Designing a nanobody against endoribonuclease YbeY

The target is endoribonuclease YbeY from the Patescibacteria group: MVDVINNSHRPAPRAWPVSCRNMAHQAMKVLKIGKYDIAVTLVEPAAIKKLNKRYRKHNQVTDVLSFTYDLNKKYLNGEIIICLSQAKTQSLRRQHSLLTELQILTAHGLIHLGGYDHMIAGERRQMRVLEKKVLGKTVAEHLD

The starting nanobody, numbered sequentially rather than by an antibody scheme: EVQLVESGGGLVQAGGSLRLSCVASGIQGDFDRNAWYRQPPGNERDWVATIGFDRTYLADSVKGRFTVSRDNAKNTLYLQMNSLEPEDTATYYCWDDMIIIWGQGTLVTVSS

In silico complex, binder last:
């Protein structure tokens, strides 16, 4: 099950909920996870700053946080929190749509839910490979 | 300092119900205890339930039978357990922020 939630004050792109669910299903397939119950939530900067401070010890706004509650051989439970306004700012800087930026952030968060850590050098390369598989050819062209 | 005190365990017949409580002391302000774990006798500790940021999450084995909730005014996390099965027999623990401190837990025994 994948829940897509907008707890921001702004509308998400109209295609976002379906795109997000499709990417989550693709990510679970790539990660070989057969059962899952996850949520992807859009929030305001204040909410994600509070979470970043509490759980990552950084008192600042960030673009995406992932929380894995259960990852075992049979099941994945967790959630991804995305700051919609930060994603908008990044999309303008990177010169692609807000939808494309949200897709990139979601793919990144999904691979993290699967237990990968981009701060570990060997896993960083592996994460990028997996992100490209989740995003597909067209959207993956916008990575970095 | 933080102390986590779980309560509400006991002996119950299969099909019965129990409500577990977890109270924290020594914390001022926002307190976000949000998860339950359990350790069956002779086994490893398993995740049971989490209150996430916008919904709750439950282990597949307890979906439809257990409910997790929080009363912020009382700084209390709850686990409502219905339709209990012998496989639910375990010591139940609550958790806040990360796996750092475990209390004594509360024992739940479900008899056939």

All structures and binding effects here come from computed models of the complex, not from measurements.

1. The first mutant carries D54→V/Y57→L/L58→F, all in the binder's CDR2. D54 hydrogen-bonds to target N7, Y57 lies against target Y69, G78 and E79, and L58 grazes target Y75 and N77. The mutant ranks far worse than the start, which remains the working design. It cannot be placed reliably on the target, and the loss cannot be assigned to any one swap.

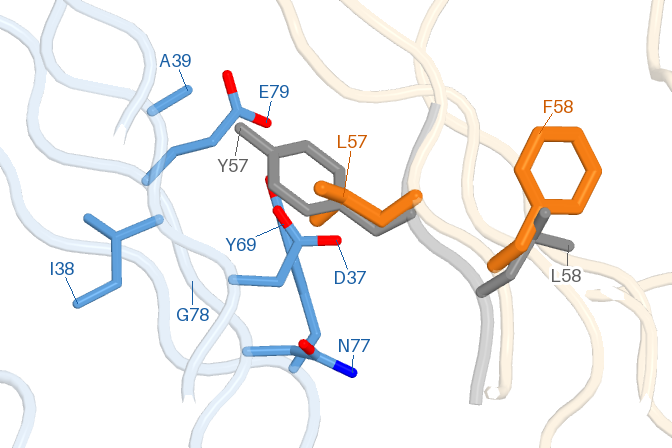
Y57→L and L58→F near target D37, Y69, N77 and E79, with old side chains gray, new ones orange and target residues blue. Here and below, any dashes link polar atoms that lie close in one sampled model; only those that persist from model to model count as bonds in the text.

2. T50→N changes a CDR2 threonine that rests against target Y69. The predicted effect is negative. No dependable model of the complex emerges, so there are no new contacts to explain the drop.

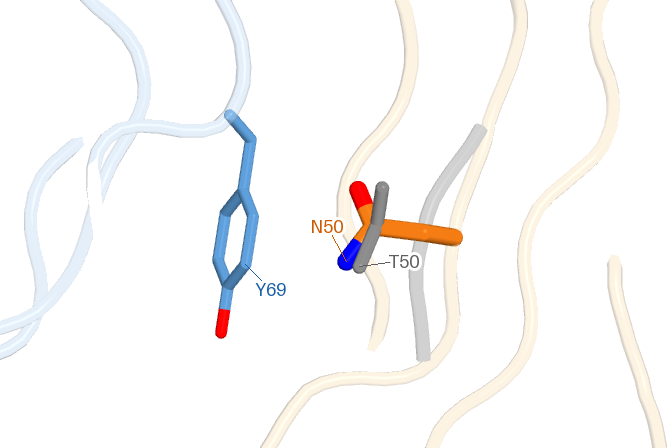
T50→N beside target Y69.

3. G52→E/F53→G/R55→K alters the middle of CDR2. G52 brushes target Y69 and E79, and R55 forms salt bridges with target D3 and D37. F53 sits among target L51, Y55, F67, E79 and I81, with a backbone hydrogen bond to E79. This mutant ranks far worse and has no convincing binding mode. Removing the ring, crowding the glycine site or shortening the basic side chain could each contribute.

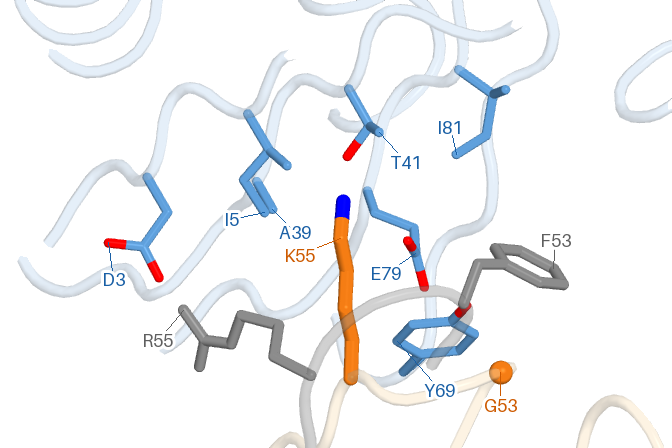
F53→G and R55→K laid onto the earlier design's pose, near target D3, Y69, E79 and I81.

4. D54→Y replaces the aspartate that hydrogen-bonds to target N7. The predicted effect is positive, and Y54 enters the working design. The tyrosine lies across target N7, T41, V43 and I81, a largely uncharged patch that a broad ring probably covers better than a small carboxylate. Elsewhere, binder Y57 gains contact with target D37 and a hydrogen bond to the G78 backbone, while some framework contacts lapse, including the salt bridge from D60 to target K35.

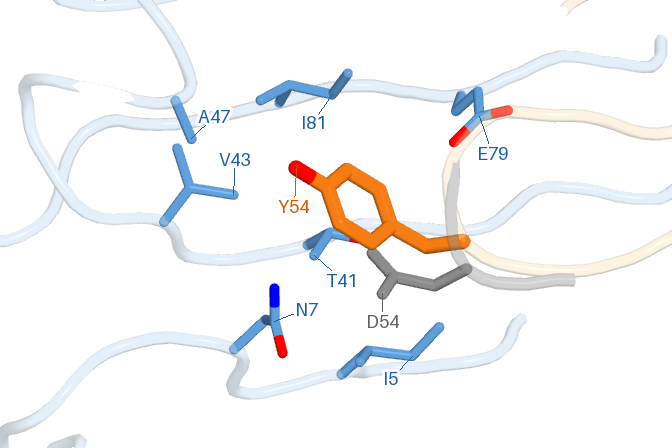
D54→Y with target N7, T41, V43 and I81.

5. G52→N puts a side chain on the glycine that lightly contacts target Y69 and E79. The result ranks far worse, with no trustworthy placement of the nanobody. The loop may lack room for a side chain here, or may need backbone angles that glycine adopts most easily. A residue can matter even when it makes little contact.

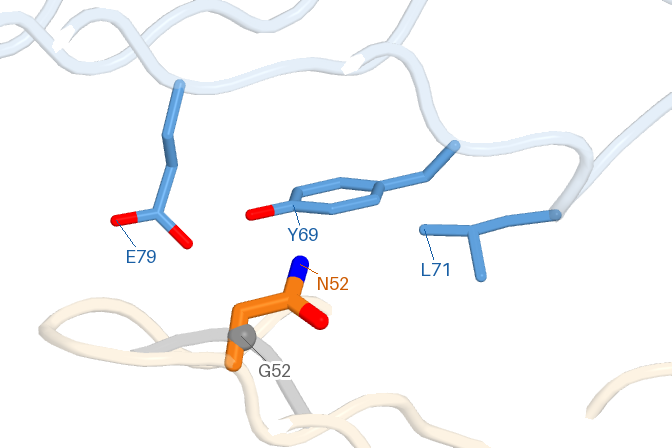
G52→N near target Y69, L71 and E79.

6. R55→S shortens an arginine that lies along target D3 and A39 and pairs with target D37. The mutant ranks worse. Serine hydrogen-bonds to D3 but cannot supply the salt bridge, and binder Y57 shifts its packing from target G78 and E79 to N77. This acidic part of the target seems to prefer a long, positive side chain.

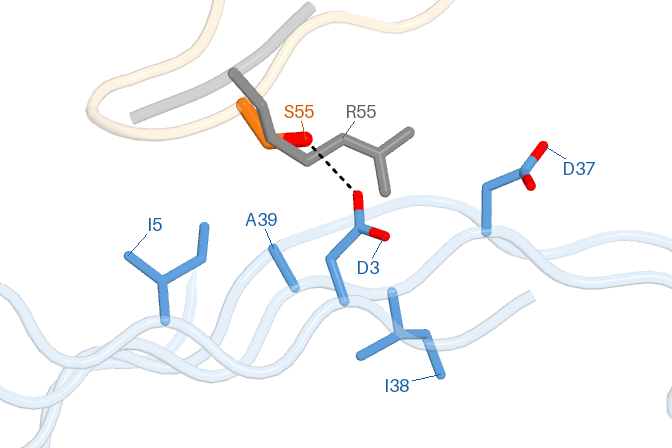
R55→S with target D3, D37 and A39.

7. F53→Y adds a hydroxyl to the ring nestled among target L51, Y55, F67, E79 and I81. The ranking is essentially unchanged, and the working design keeps F53. Tyrosine retains most of the packing and now meets target Y55 through a hydrogen bond, while binder D30 gains a salt bridge with target R54. The new polar contacts bring no clear predicted benefit.

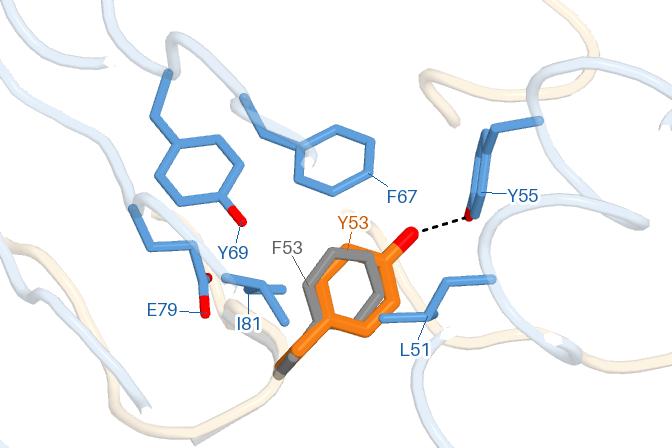
F53→Y among target L51, Y55, F67, E79 and I81.

8. D30→T/R55→Y/Y57→D spans CDR1 and CDR2. D30 has a salt bridge with target K50 and a backbone hydrogen bond to target R54. R55 pairs with target D37, and Y57 contacts target D37, Y69, G78 and E79. The predicted effect is strongly negative, and the complex is too uncertain to read. Removing a positive charge and adding a negative one beside D37 is a plausible cause, though the swaps are not separated here.

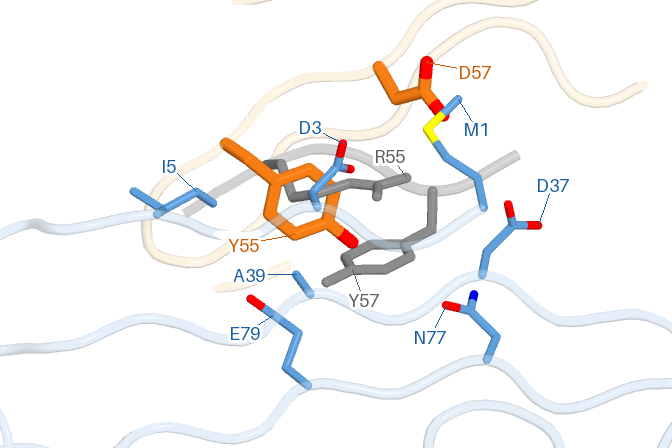
R55→Y and Y57→D near target D3, D37, N77 and E79.

9. F31→T/T50→N/I100→N makes a swap in each CDR. Neither F31 nor I100 touches the target consistently, while T50 rests on target Y69. The mutant ranks better, and all three swaps join the working design. N50 still lies against Y69, T31 just reaches target R54, N100 has no lasting contact, and binder D30 loses its backbone hydrogen bond to R54. These contacts do not explain the gain. T50→N alone ranks worse in mutant 2, so either its effect depends on the surrounding sequence or the other swaps outweigh it.

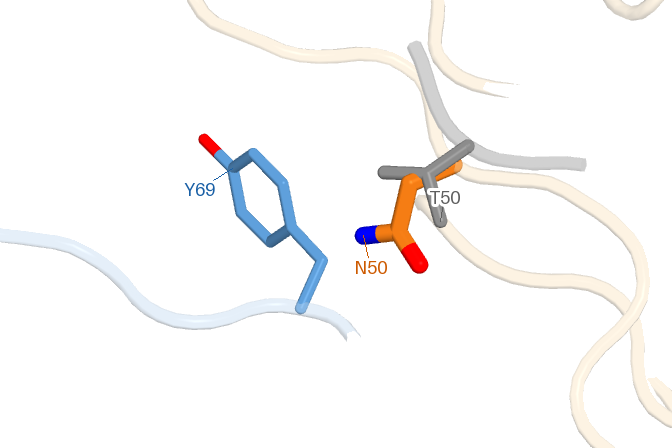
The T50→N swap with target Y69.

10. F53→G, now on its own, removes the ring that contacts target L51, Y55, F67 and E79. It ranks far worse. Only the backbone hydrogen bond to E79 survives at this position. Binder R33 picks up target Y69 and E79, and binder D97 meets target Y55, but these additions apparently cannot make up for the lost hydrophobic packing.

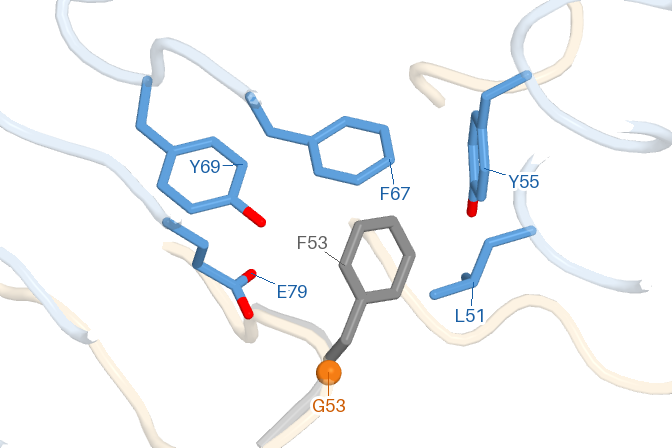
F53→G with target L51, Y55, F67 and E79.

11. T31→N/G52→V/L58→I changes residues with only glancing contacts: T31 with target R54, G52 with target Y69 and E79, and L58 with target Y75. A large negative effect is predicted, and no reliable complex forms in the model. G52→V is the likeliest cause, since asparagine at that position is enough to produce a large drop, but the other swaps may share in it.

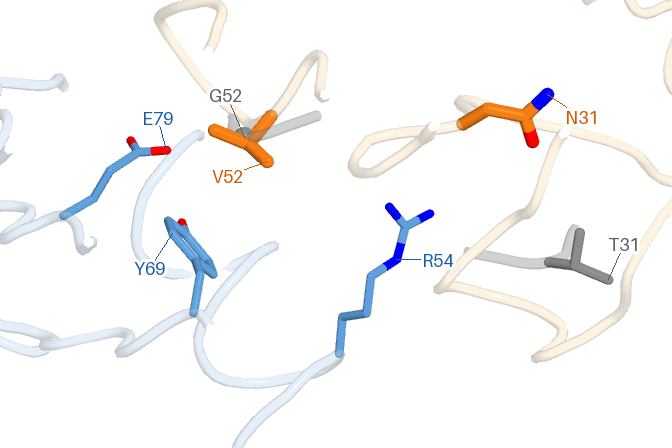
G52→V and T31→N with target R54, Y69 and E79.

12. F53→S puts a small polar side chain where the ring meets target L51, Y55, F67 and E79. This ranks worse than the working design. Serine keeps the backbone hydrogen bond to E79 and adds one from its hydroxyl, and binder R33 again engages target Y69 and E79. The added bond may be why the penalty is milder than with glycine, but the hydrophobic packing is still gone.

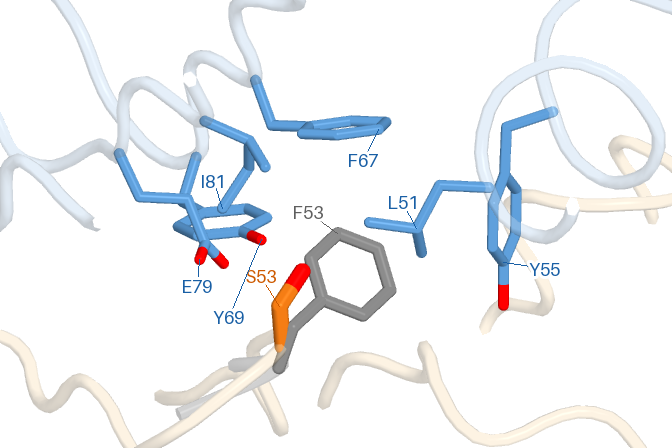
F53→S near target L51, Y55, F67, E79 and I81.

13. R55→G strips away the side chain that lies on target D3 and A39 and forms salt bridges with target D3 and D37. The predicted effect is negative and large. Glycine makes just a backbone hydrogen bond to target E79, and binder N50 loses its packing against target Y69. As with serine, lost charge pairing is the likely reason, perhaps compounded here by a looser loop.

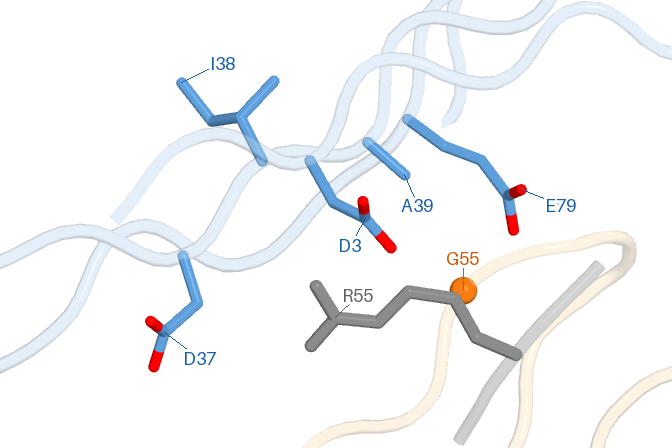
R55→G with target D3, D37, A39 and E79.

14. T31→P replaces a CDR1 threonine that only skims target R54. The predicted effect is neutral, so T31 stays. Proline makes the same marginal contact, which suggests that the interface depends little on the threonine's hydroxyl.

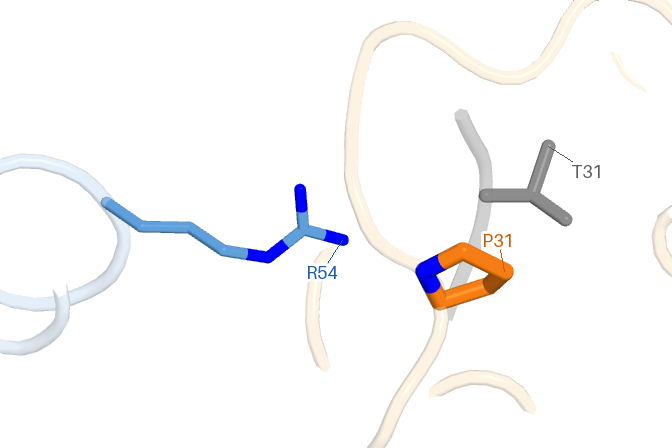
T31→P beside target R54.

15. Y54→I exchanges the ring covering target N7, T41, V43 and I81 for a branched aliphatic side chain. The mutant ranks worse. Isoleucine reaches only target I5 and T41, and the neighboring binder R55 no longer lies against target D3 and A39. Hydrophobicity alone seems insufficient: with both aspartate and isoleucine ranking below tyrosine, the breadth of the ring probably matters.

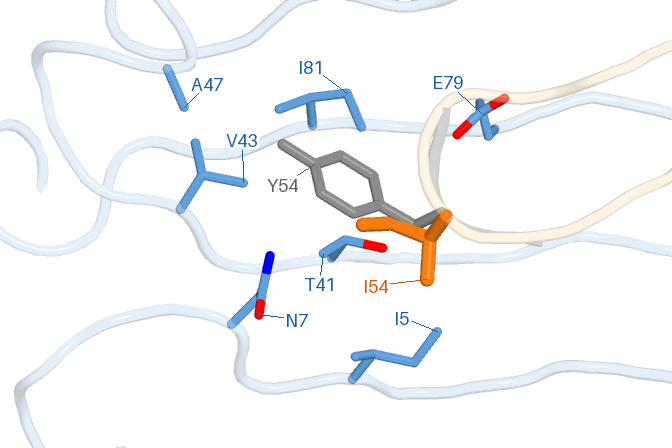
Y54→I with target I5, N7, T41, V43 and I81.

16. F53→Y returns, this time in a working design that includes T31, N50 and N100. The phenylalanine contacts target L51, Y55, F67 and E79. Here the predicted effect is negative. Tyrosine sits against target L51, F67, E79 and I81 and keeps the backbone bond to E79, but lacks the hydrogen bond to target Y55 seen in mutant 7. A hydroxyl in this hydrophobic site may be tolerated only when it finds a partner.

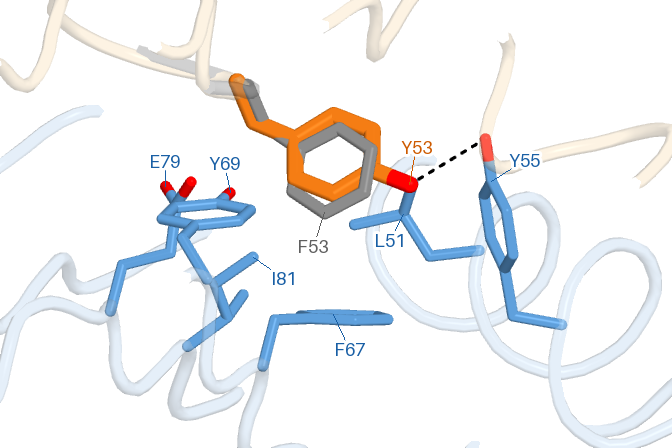
F53→Y near target L51, Y55, F67, E79 and I81.

17. D32→L/F53→G/Y54→D changes a CDR1 aspartate along with adjacent rings in CDR2. D32 forms a salt bridge with target R54 and a hydrogen bond to target Y55. F53 rests on target L51, Y55, F67 and E79, and Y54 on target N7, T41, V43 and I81. The mutant ranks far worse, and its position on the target is unresolved. That fits the earlier comparisons at binder positions 53 and 54, while the contribution of D32→L remains unknown.

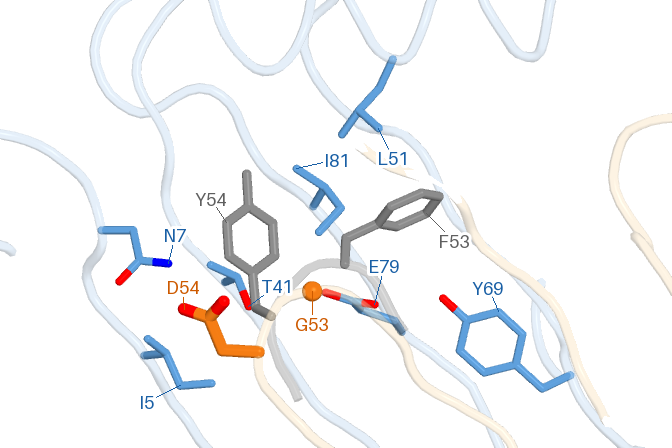
F53→G and Y54→D with target N7, T41, L51, E79 and I81.

18. Y57→K replaces the tyrosine lying against target D37, Y69 and G78. It ranks better and becomes the working design. Lysine keeps the contact with D37 and forms a salt bridge with it, while binder K63 loses its own bridge to that residue. In CDR1, the D30 backbone hydrogen-bonds to target R54, R33 bonds to the backbone of target T68, and A35 meets target Y69. A positive charge probably suits this acidic spot better than a ring does, and the CDR1 contacts may also help.

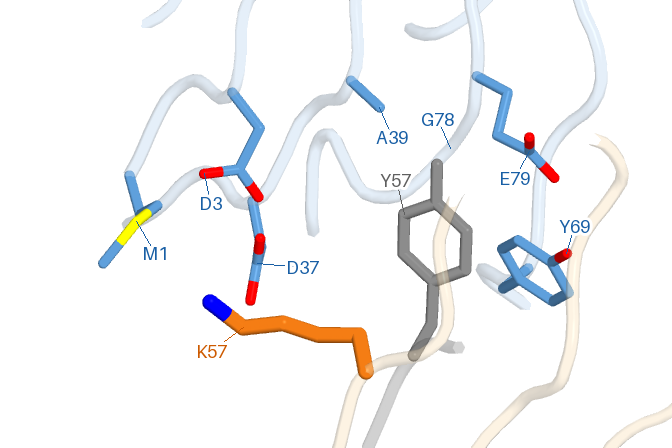
Y57→K with target D3, D37, Y69 and G78.

The best design overall carries F31→T/T50→N/D54→Y/Y57→K/I100→N. It ranks far better than the start, and its interface is predicted with moderate confidence.

Its sequence: EVQLVESGGGLVQAGGSLRLSCVASGIQGDTDRNAWYRQPPGNERDWVANIGFYRTKLADSVKGRFTVSRDNAKNTLYLQMNSLEPEDTATYYCWDDMINIWGQGTLVTVSS

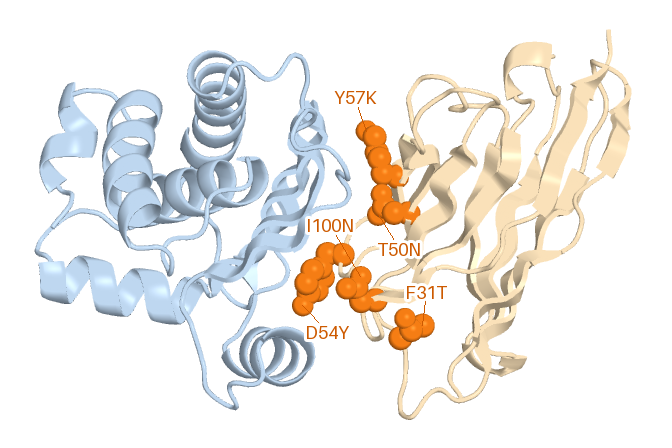
The whole final complex, with the target pale blue, the binder pale orange and side chains that differ from the start as orange spheres.

Against this target, the predictions favor an interface built around the binder's CDR2. Position 53 does best with phenylalanine against target L51, Y55 and F67, and tyrosine at most matches it. Position 54 favors a broad tyrosine ring over target N7, T41, V43 and I81. Positions 55 and 57 favor long, positive side chains, with arginine pairing with target D3 and D37 and lysine with D37. Position 52 is best left as glycine.

Around this core, the model has binder R33, A35, W47, N50 and W95 gathered about target Y69, binder D32 and M98 engaging target R54 and Y55, and framework Y37, R45 and W102 against target L71. Most of these supporting contacts are not tested individually. The predictions argue against a side chain at binder position 52, small residues at 53 or 55, and aspartate or isoleucine at 54. Negative charge facing target D37 is probably also best avoided, although that evidence comes from a combined mutant.